Interviewer: The target is a GyrI-like domain-containing protein from Clostridium: MPAATWAIFESSGALPNATQDLTIRIFTEWLLSTGYENTCASQLEIYPEGDIYSSDYKCEILIPFKK

The starting nanobody, numbered sequentially like the target, is: QVQLVESGGGLVQAGGSLRLSCAASGRSFSINTWGWYRQAPGKQRELVAAITSSGRIRYGDFVKGRFTISRGNAKNTVYLQMNSLSVEDTAVYYCAAASFNLSYYSLDEEYLYNYWGQGTQVTVSS

The predicted pose of the binder on its target:
Amino acid sequence: MPAATWAIFESSGALPNATQDLTIRIFTEWLLSTGYENTCASQLEIYPEGDIYSSDYKCEILIPFKK
Amino acid sequence: QVQLVESGGGLVQAGGSLRLSCAASGRSFSINTWGWYRQAPGKQRELVAAITSSGRIRYGDFVKGRFTISRGNAKNTVYLQMNSLSVEDTAVYYCAAASFNLSYYSLDEEYLYNYWGQGTQVTVSS
């Protein structure tokens, strides 16, 4: 396994707010509450083809963390 | 504060069926991923089934058509229908939930689930 594990979250909604809001929730609701370390490496975002301004747009945020 | 309460566990003969239920209570939460995990004595906890609000479902490899996860109409419950049980299914079964929609690859990552029940024992006798 790599030194970090990747958590993969689905974002739904129009960019940029959907991913910004999800990122805030990940840090405030999950990372802070669990005590897991953020590796401080860059998060990754995967943007499939589609209308990024649609309320139905789906993409993924990948967060590295250390158990 | 969110609490998960499992029910429906117990003793069943091999070949039998059980239906587990899990109910969430609490204020100011949104559950977007439900999971059922199990842990047999001396083994690591493993994914049994997970379902997301977007409709994605993942089962552990050992399930192969025997179990079915479903959500209740009220969005605060999840069920696990277990058919064709064998002694290898004996374990404590845990309900888990996350406030995030997890991708397929992350459904078996237990550390991403924010909330956990106390577990319900399932014992399959031969």

Designer: All structures and binding changes here are computational predictions, not measurements.

Interviewer: Does Y111D+N114Q in the binder raise, lower or preserve binding?

Designer: It raises predicted binding and becomes the working design. In CDR3, Y111 lies against the target's loop residues Y36 and K67, whereas aspartate hydrogen-bonds to Y36 and forms a salt bridge with K67. Binder position 114 only grazes target E29 either way. Charge pairing plausibly helps, but neither mutation is tested alone.

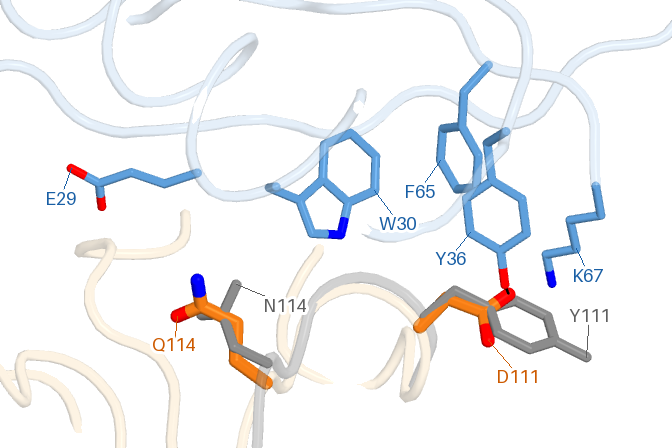
Y111D+N114Q near target E29, Y36 and K67, with old side chains gray, new ones orange and target residues blue. Only one of the repeated predictions is pictured each time, with dashes for its possible hydrogen bonds; the text follows the consensus of the predictions, so the two can differ.

Interviewer: What's the verdict on S54Q+D111S?

Designer: Neutral, with predicted binding about the same, so the working design stays. In CDR2, Q54 trades a hydrogen bond to target E10 for packing against E10 and K58. The binder's S111 replaces the salt bridge to target K67 with a hydrogen bond and also meets F65. Gains and losses may cancel.

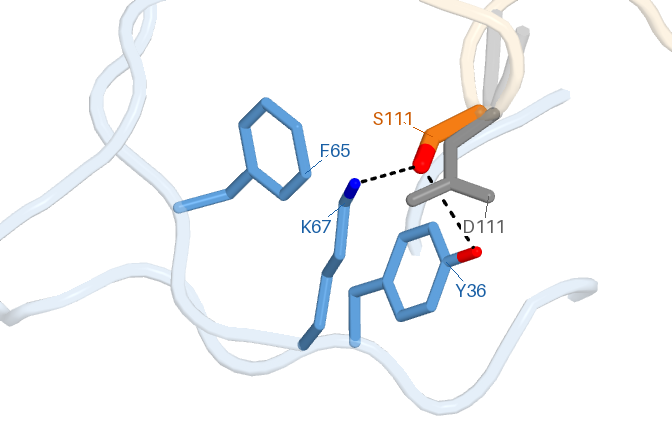
D111S beside target Y36, F65 and K67.

Interviewer: Consider S99Q+L112Y. What happens to binding?

Designer: It falls sharply in the model. The binder's S99 hydrogen-bonds to R25 on the target helix, and its L112 rests against target A7 and W30. This candidate cannot be placed reliably, so crowding by the larger side chains is only a guess.

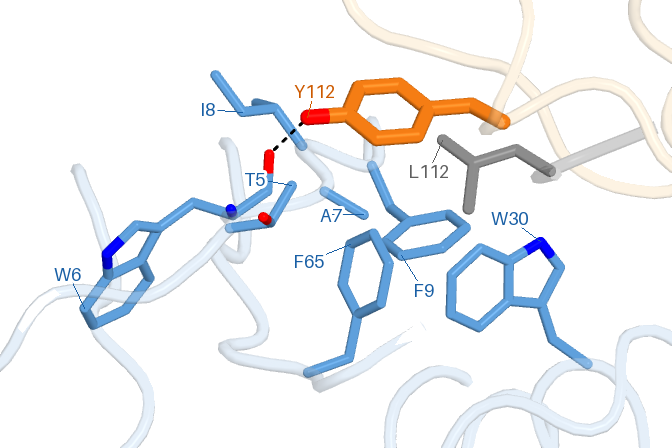
L112Y among target A7, W30 and F65.

Interviewer: How does L102I+L112Y bind compared with the working design?

Designer: More weakly, by prediction. The binder's L102 normally contacts target F9, and isoleucine branches closer to the backbone, which could alter that fit. The new arrangement is uncertain, though tyrosine at 112 now appears in two losing candidates.

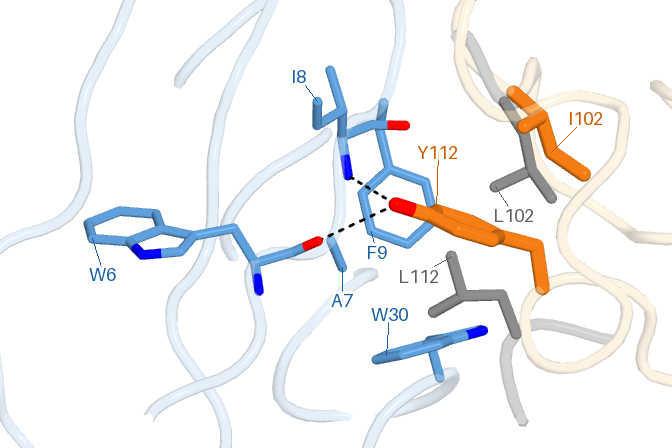
L102I+L112Y near target A7, F9 and W30.

Interviewer: Is binding raised, lowered or preserved by N101H+E109D?

Designer: Roughly preserved, the model says, so neither is kept. Histidine retains asparagine's contacts with target E10, including a bond between backbones, although binder S54 loses its bond there. The shorter D109 gives up a salt bridge to target K67 and most contact with F65, while binder D111 gains packing against that lysine, perhaps compensating.

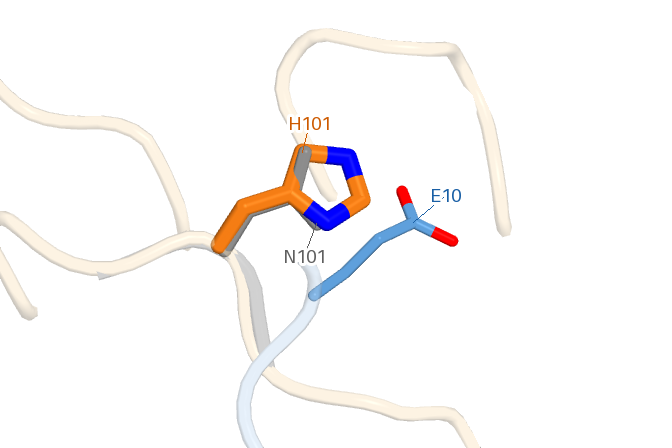
N101H beside target E10.

Interviewer: And the verdict on N101S+E109D?

Designer: Neutral for predicted binding, and not adopted. Serine also keeps the hydrogen bonds to target E10, despite losing the packing. As position 109 withdraws, binder D111 settles against target F65 and K67. The backbone at 101 seems to matter more than side-chain size.

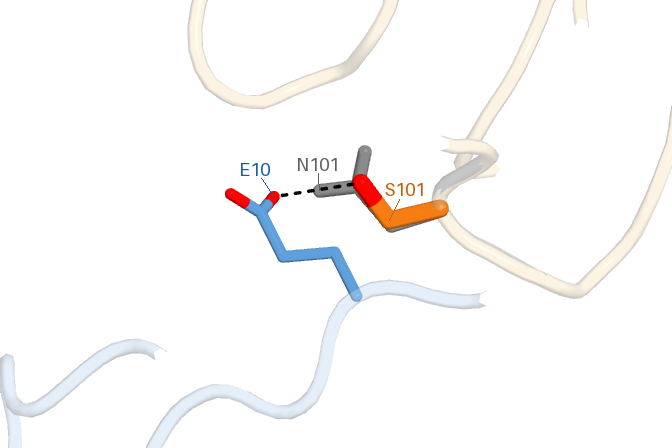
N101S beside target E10.

Interviewer: Consider E109D+L112F. Which way does binding go?

Designer: Far down in the prediction, with no dependable structure. The mutations alter the binder's salt bridge to target K67 and its packing against A7 and W30. Since E109D appears in two neutral candidates, suspicion falls on phenylalanine, whose rigid ring may not fit where leucine does.

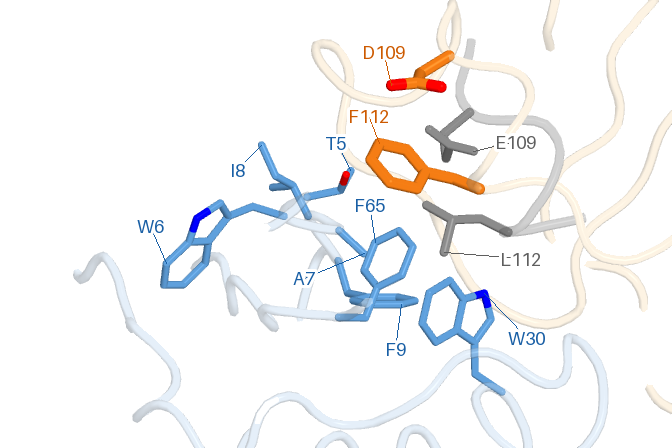
E109D+L112F near target A7, W30 and F65.

Interviewer: How does S99E+E109W compare with the working design?

Designer: It is expected to bind much more weakly. Glutamate could in principle pair with target R25, serine's partner, while tryptophan removes the charge that pairs with target K67. No trustworthy complex emerges to show which mutation does the damage.

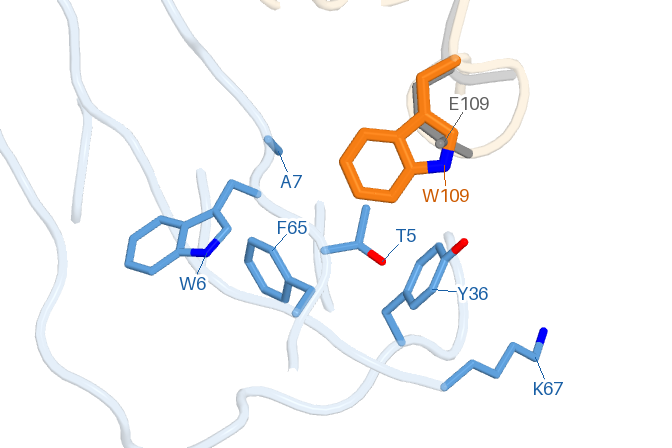
E109W near target W6, F65 and K67.

Interviewer: Does L102G+D111E raise, lower or preserve binding?

Designer: It lowers predicted binding. Glycine removes the side chain touching target F9 and may loosen the CDR3 stretch that pairs with the target strand. Glutamate keeps the charge facing target K67 but lengthens its reach. The resulting contacts are unresolved, so either could contribute.

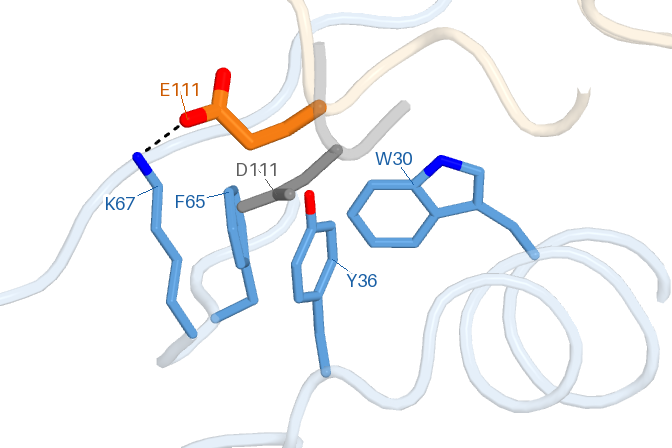
D111E near target W30, Y36 and K67.

Interviewer: What's the verdict on S106A+E110D?

Designer: Favourable: modelled binding improves, and both join the working design. Alanine loses serine's hydrogen bond to the backbone of target I8 but still packs against this nonpolar residue. Binder position 110 has no lasting target contact either way. Elsewhere, binder D111 and L112 gain backbone hydrogen bonds to target Y36 and W30 respectively, while binder S99 and N101 each lose a hydrogen bond. The loop may sit better, though the contacts don't single out a cause.

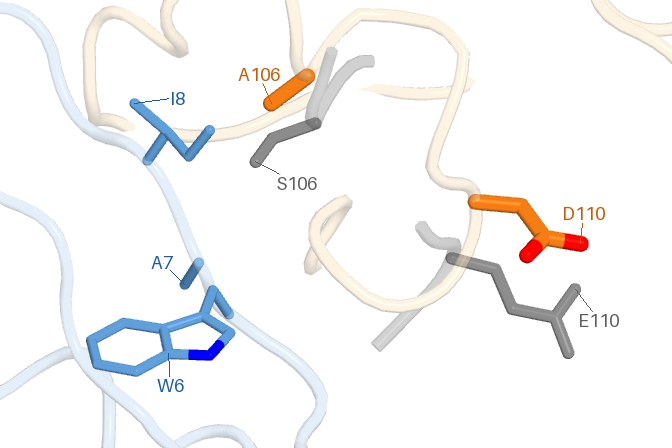
S106A+E110D with target W6, A7 and I8.

Interviewer: Consider S54M+L112Y. Does binding rise, fall or hold?

Designer: It falls steeply, by prediction. Methionine cannot reproduce serine's hydrogen bond to target E10, and tyrosine replaces a leucine now nestled against target A7, W30 and F65. The model finds no convincing placement, as with every aromatic tried at 112.

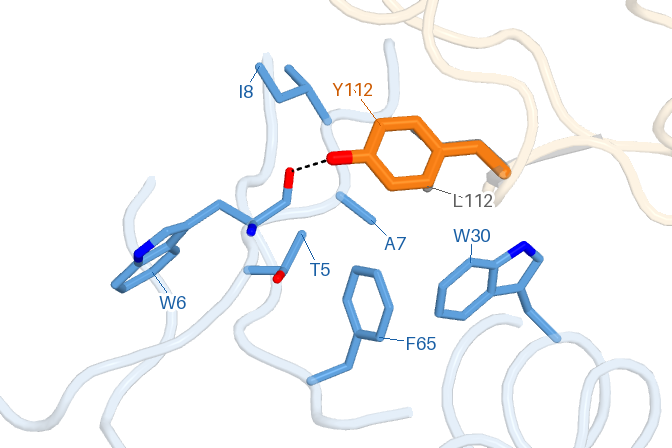
L112Y among target A7, W30 and F65.

Interviewer: Describe how S99M+A106M binds relative to the working design.

Designer: Much more weakly in the model. Two small binder residues, S99 by target R25 and A106 against target I8, both become long. Space may be limited, but the predicted geometry is too uncertain to confirm a clash.

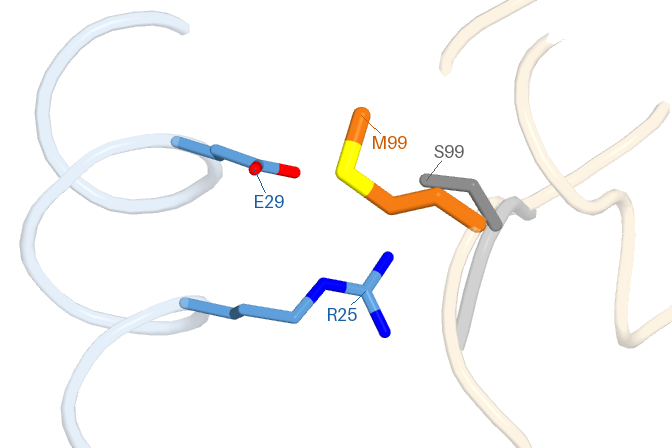
S99M near target R25 and E29.

Interviewer: Does F100L+E109D raise, lower or preserve binding?

Designer: It raises predicted binding greatly and becomes the working design. Leucine keeps phenylalanine's contacts with target F9, L22, R25 and I26 but drops W30. Binder S99 swaps its backbone bond to target R25 for a hydrogen bond to E29. Binder E109, by now without a stable partner, becomes an aspartate that just brushes target W6. Leucine may fit better between strand and helix, though its effect isn't isolated.

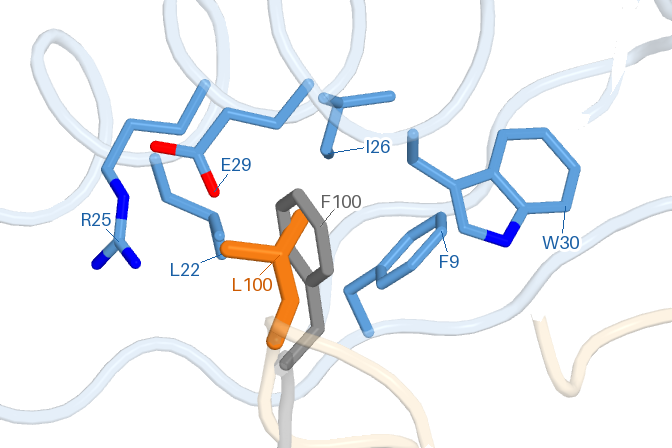
F100L among target F9, L22, R25, I26 and W30.

Interviewer: Your verdict on Y105K+L112K?

Designer: Unfavourable, with far weaker predicted binding. Binder K105 forms a salt bridge with target E60, which tyrosine hardly reaches. Binder K112 still meets target A7 and W30 and bonds to Y36, but loses F65. Burying a charge among nonpolar residues probably costs more than these new bonds repay.

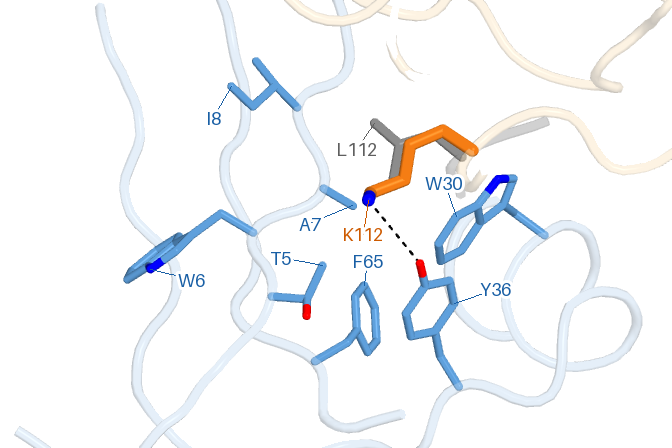
L112K among target A7, W30, Y36 and F65.

Interviewer: Consider L100M+D111W. How does binding respond?

Designer: It drops heavily in the prediction. Methionine loses target L22 and picks up W30. Tryptophan spreads across the target from T5 through A7 to Y36 and F65, but forfeits the K67 salt bridge, and binder L112 loses target F65. The broader contact may come at the expense of fit.

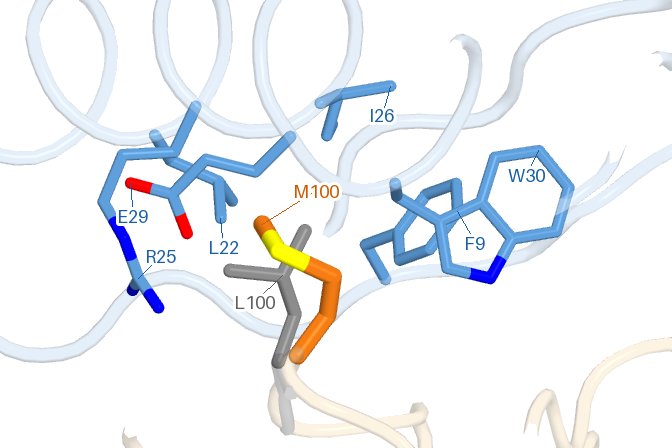
L100M among target F9, L22, I26 and W30.

Interviewer: How does N101T+D111V bind compared with the working design?

Designer: About equally, by prediction, so the working design stands. Threonine keeps the backbone pairing with target E10 and adds packing. Valine keeps the backbone bond to target Y36 and contact with K67 without a salt bridge, suggesting that the charge is dispensable here.

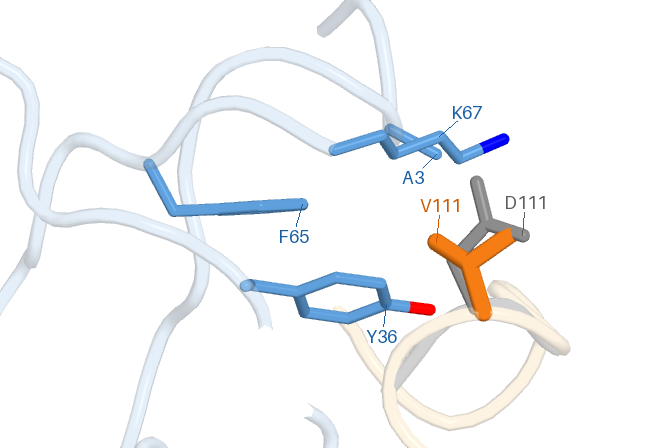
D111V near target Y36, F65 and K67.

Interviewer: Which design is best overall?

Designer: The one carrying F100L+S106A+E109D+E110D+Y111D+N114Q, predicted to bind far better than the start, with a confidently modelled interface: QVQLVESGGGLVQAGGSLRLSCAASGRSFSINTWGWYRQAPGKQRELVAAITSSGRIRYGDFVKGRFTISRGNAKNTVYLQMNSLSVEDTAVYYCAAASLNLSYYALDDDDLYQYWGQGTQVTVSS

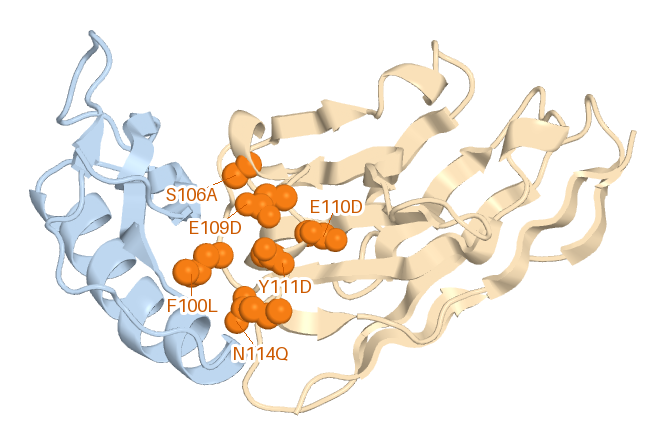
The final complex, with the target pale blue, the binder pale orange and side chains that differ from the start as orange spheres.

Interviewer: What does this target want from a binder?

Designer: The predictions favour a CDR3 that pairs its backbone with the target strand, through binder positions 101 and 103 facing target E10 and I8. Position 101 accepts several polar side chains. Nonpolar packing surrounds that pairing: binder L100 between target F9 and the helix, L102 on target F9, a small A106 on target I8, and L112 against target A7, W30 and F65.

Polar contacts complete the interface. Binder S54 and R56 engage target E10, while binder S99 and Q114 bond to target E29 and S33. At binder position 111, aspartate suits target K67, though candidates with serine or valine fare similarly.

The predictions argue against aromatics or lysine at binder position 112, longer side chains at 99, and assuming that more bulk means a better fit. Every candidate pairs two mutations, so these preferences remain inferences, best supported for keeping 99 small and 112 a leucine.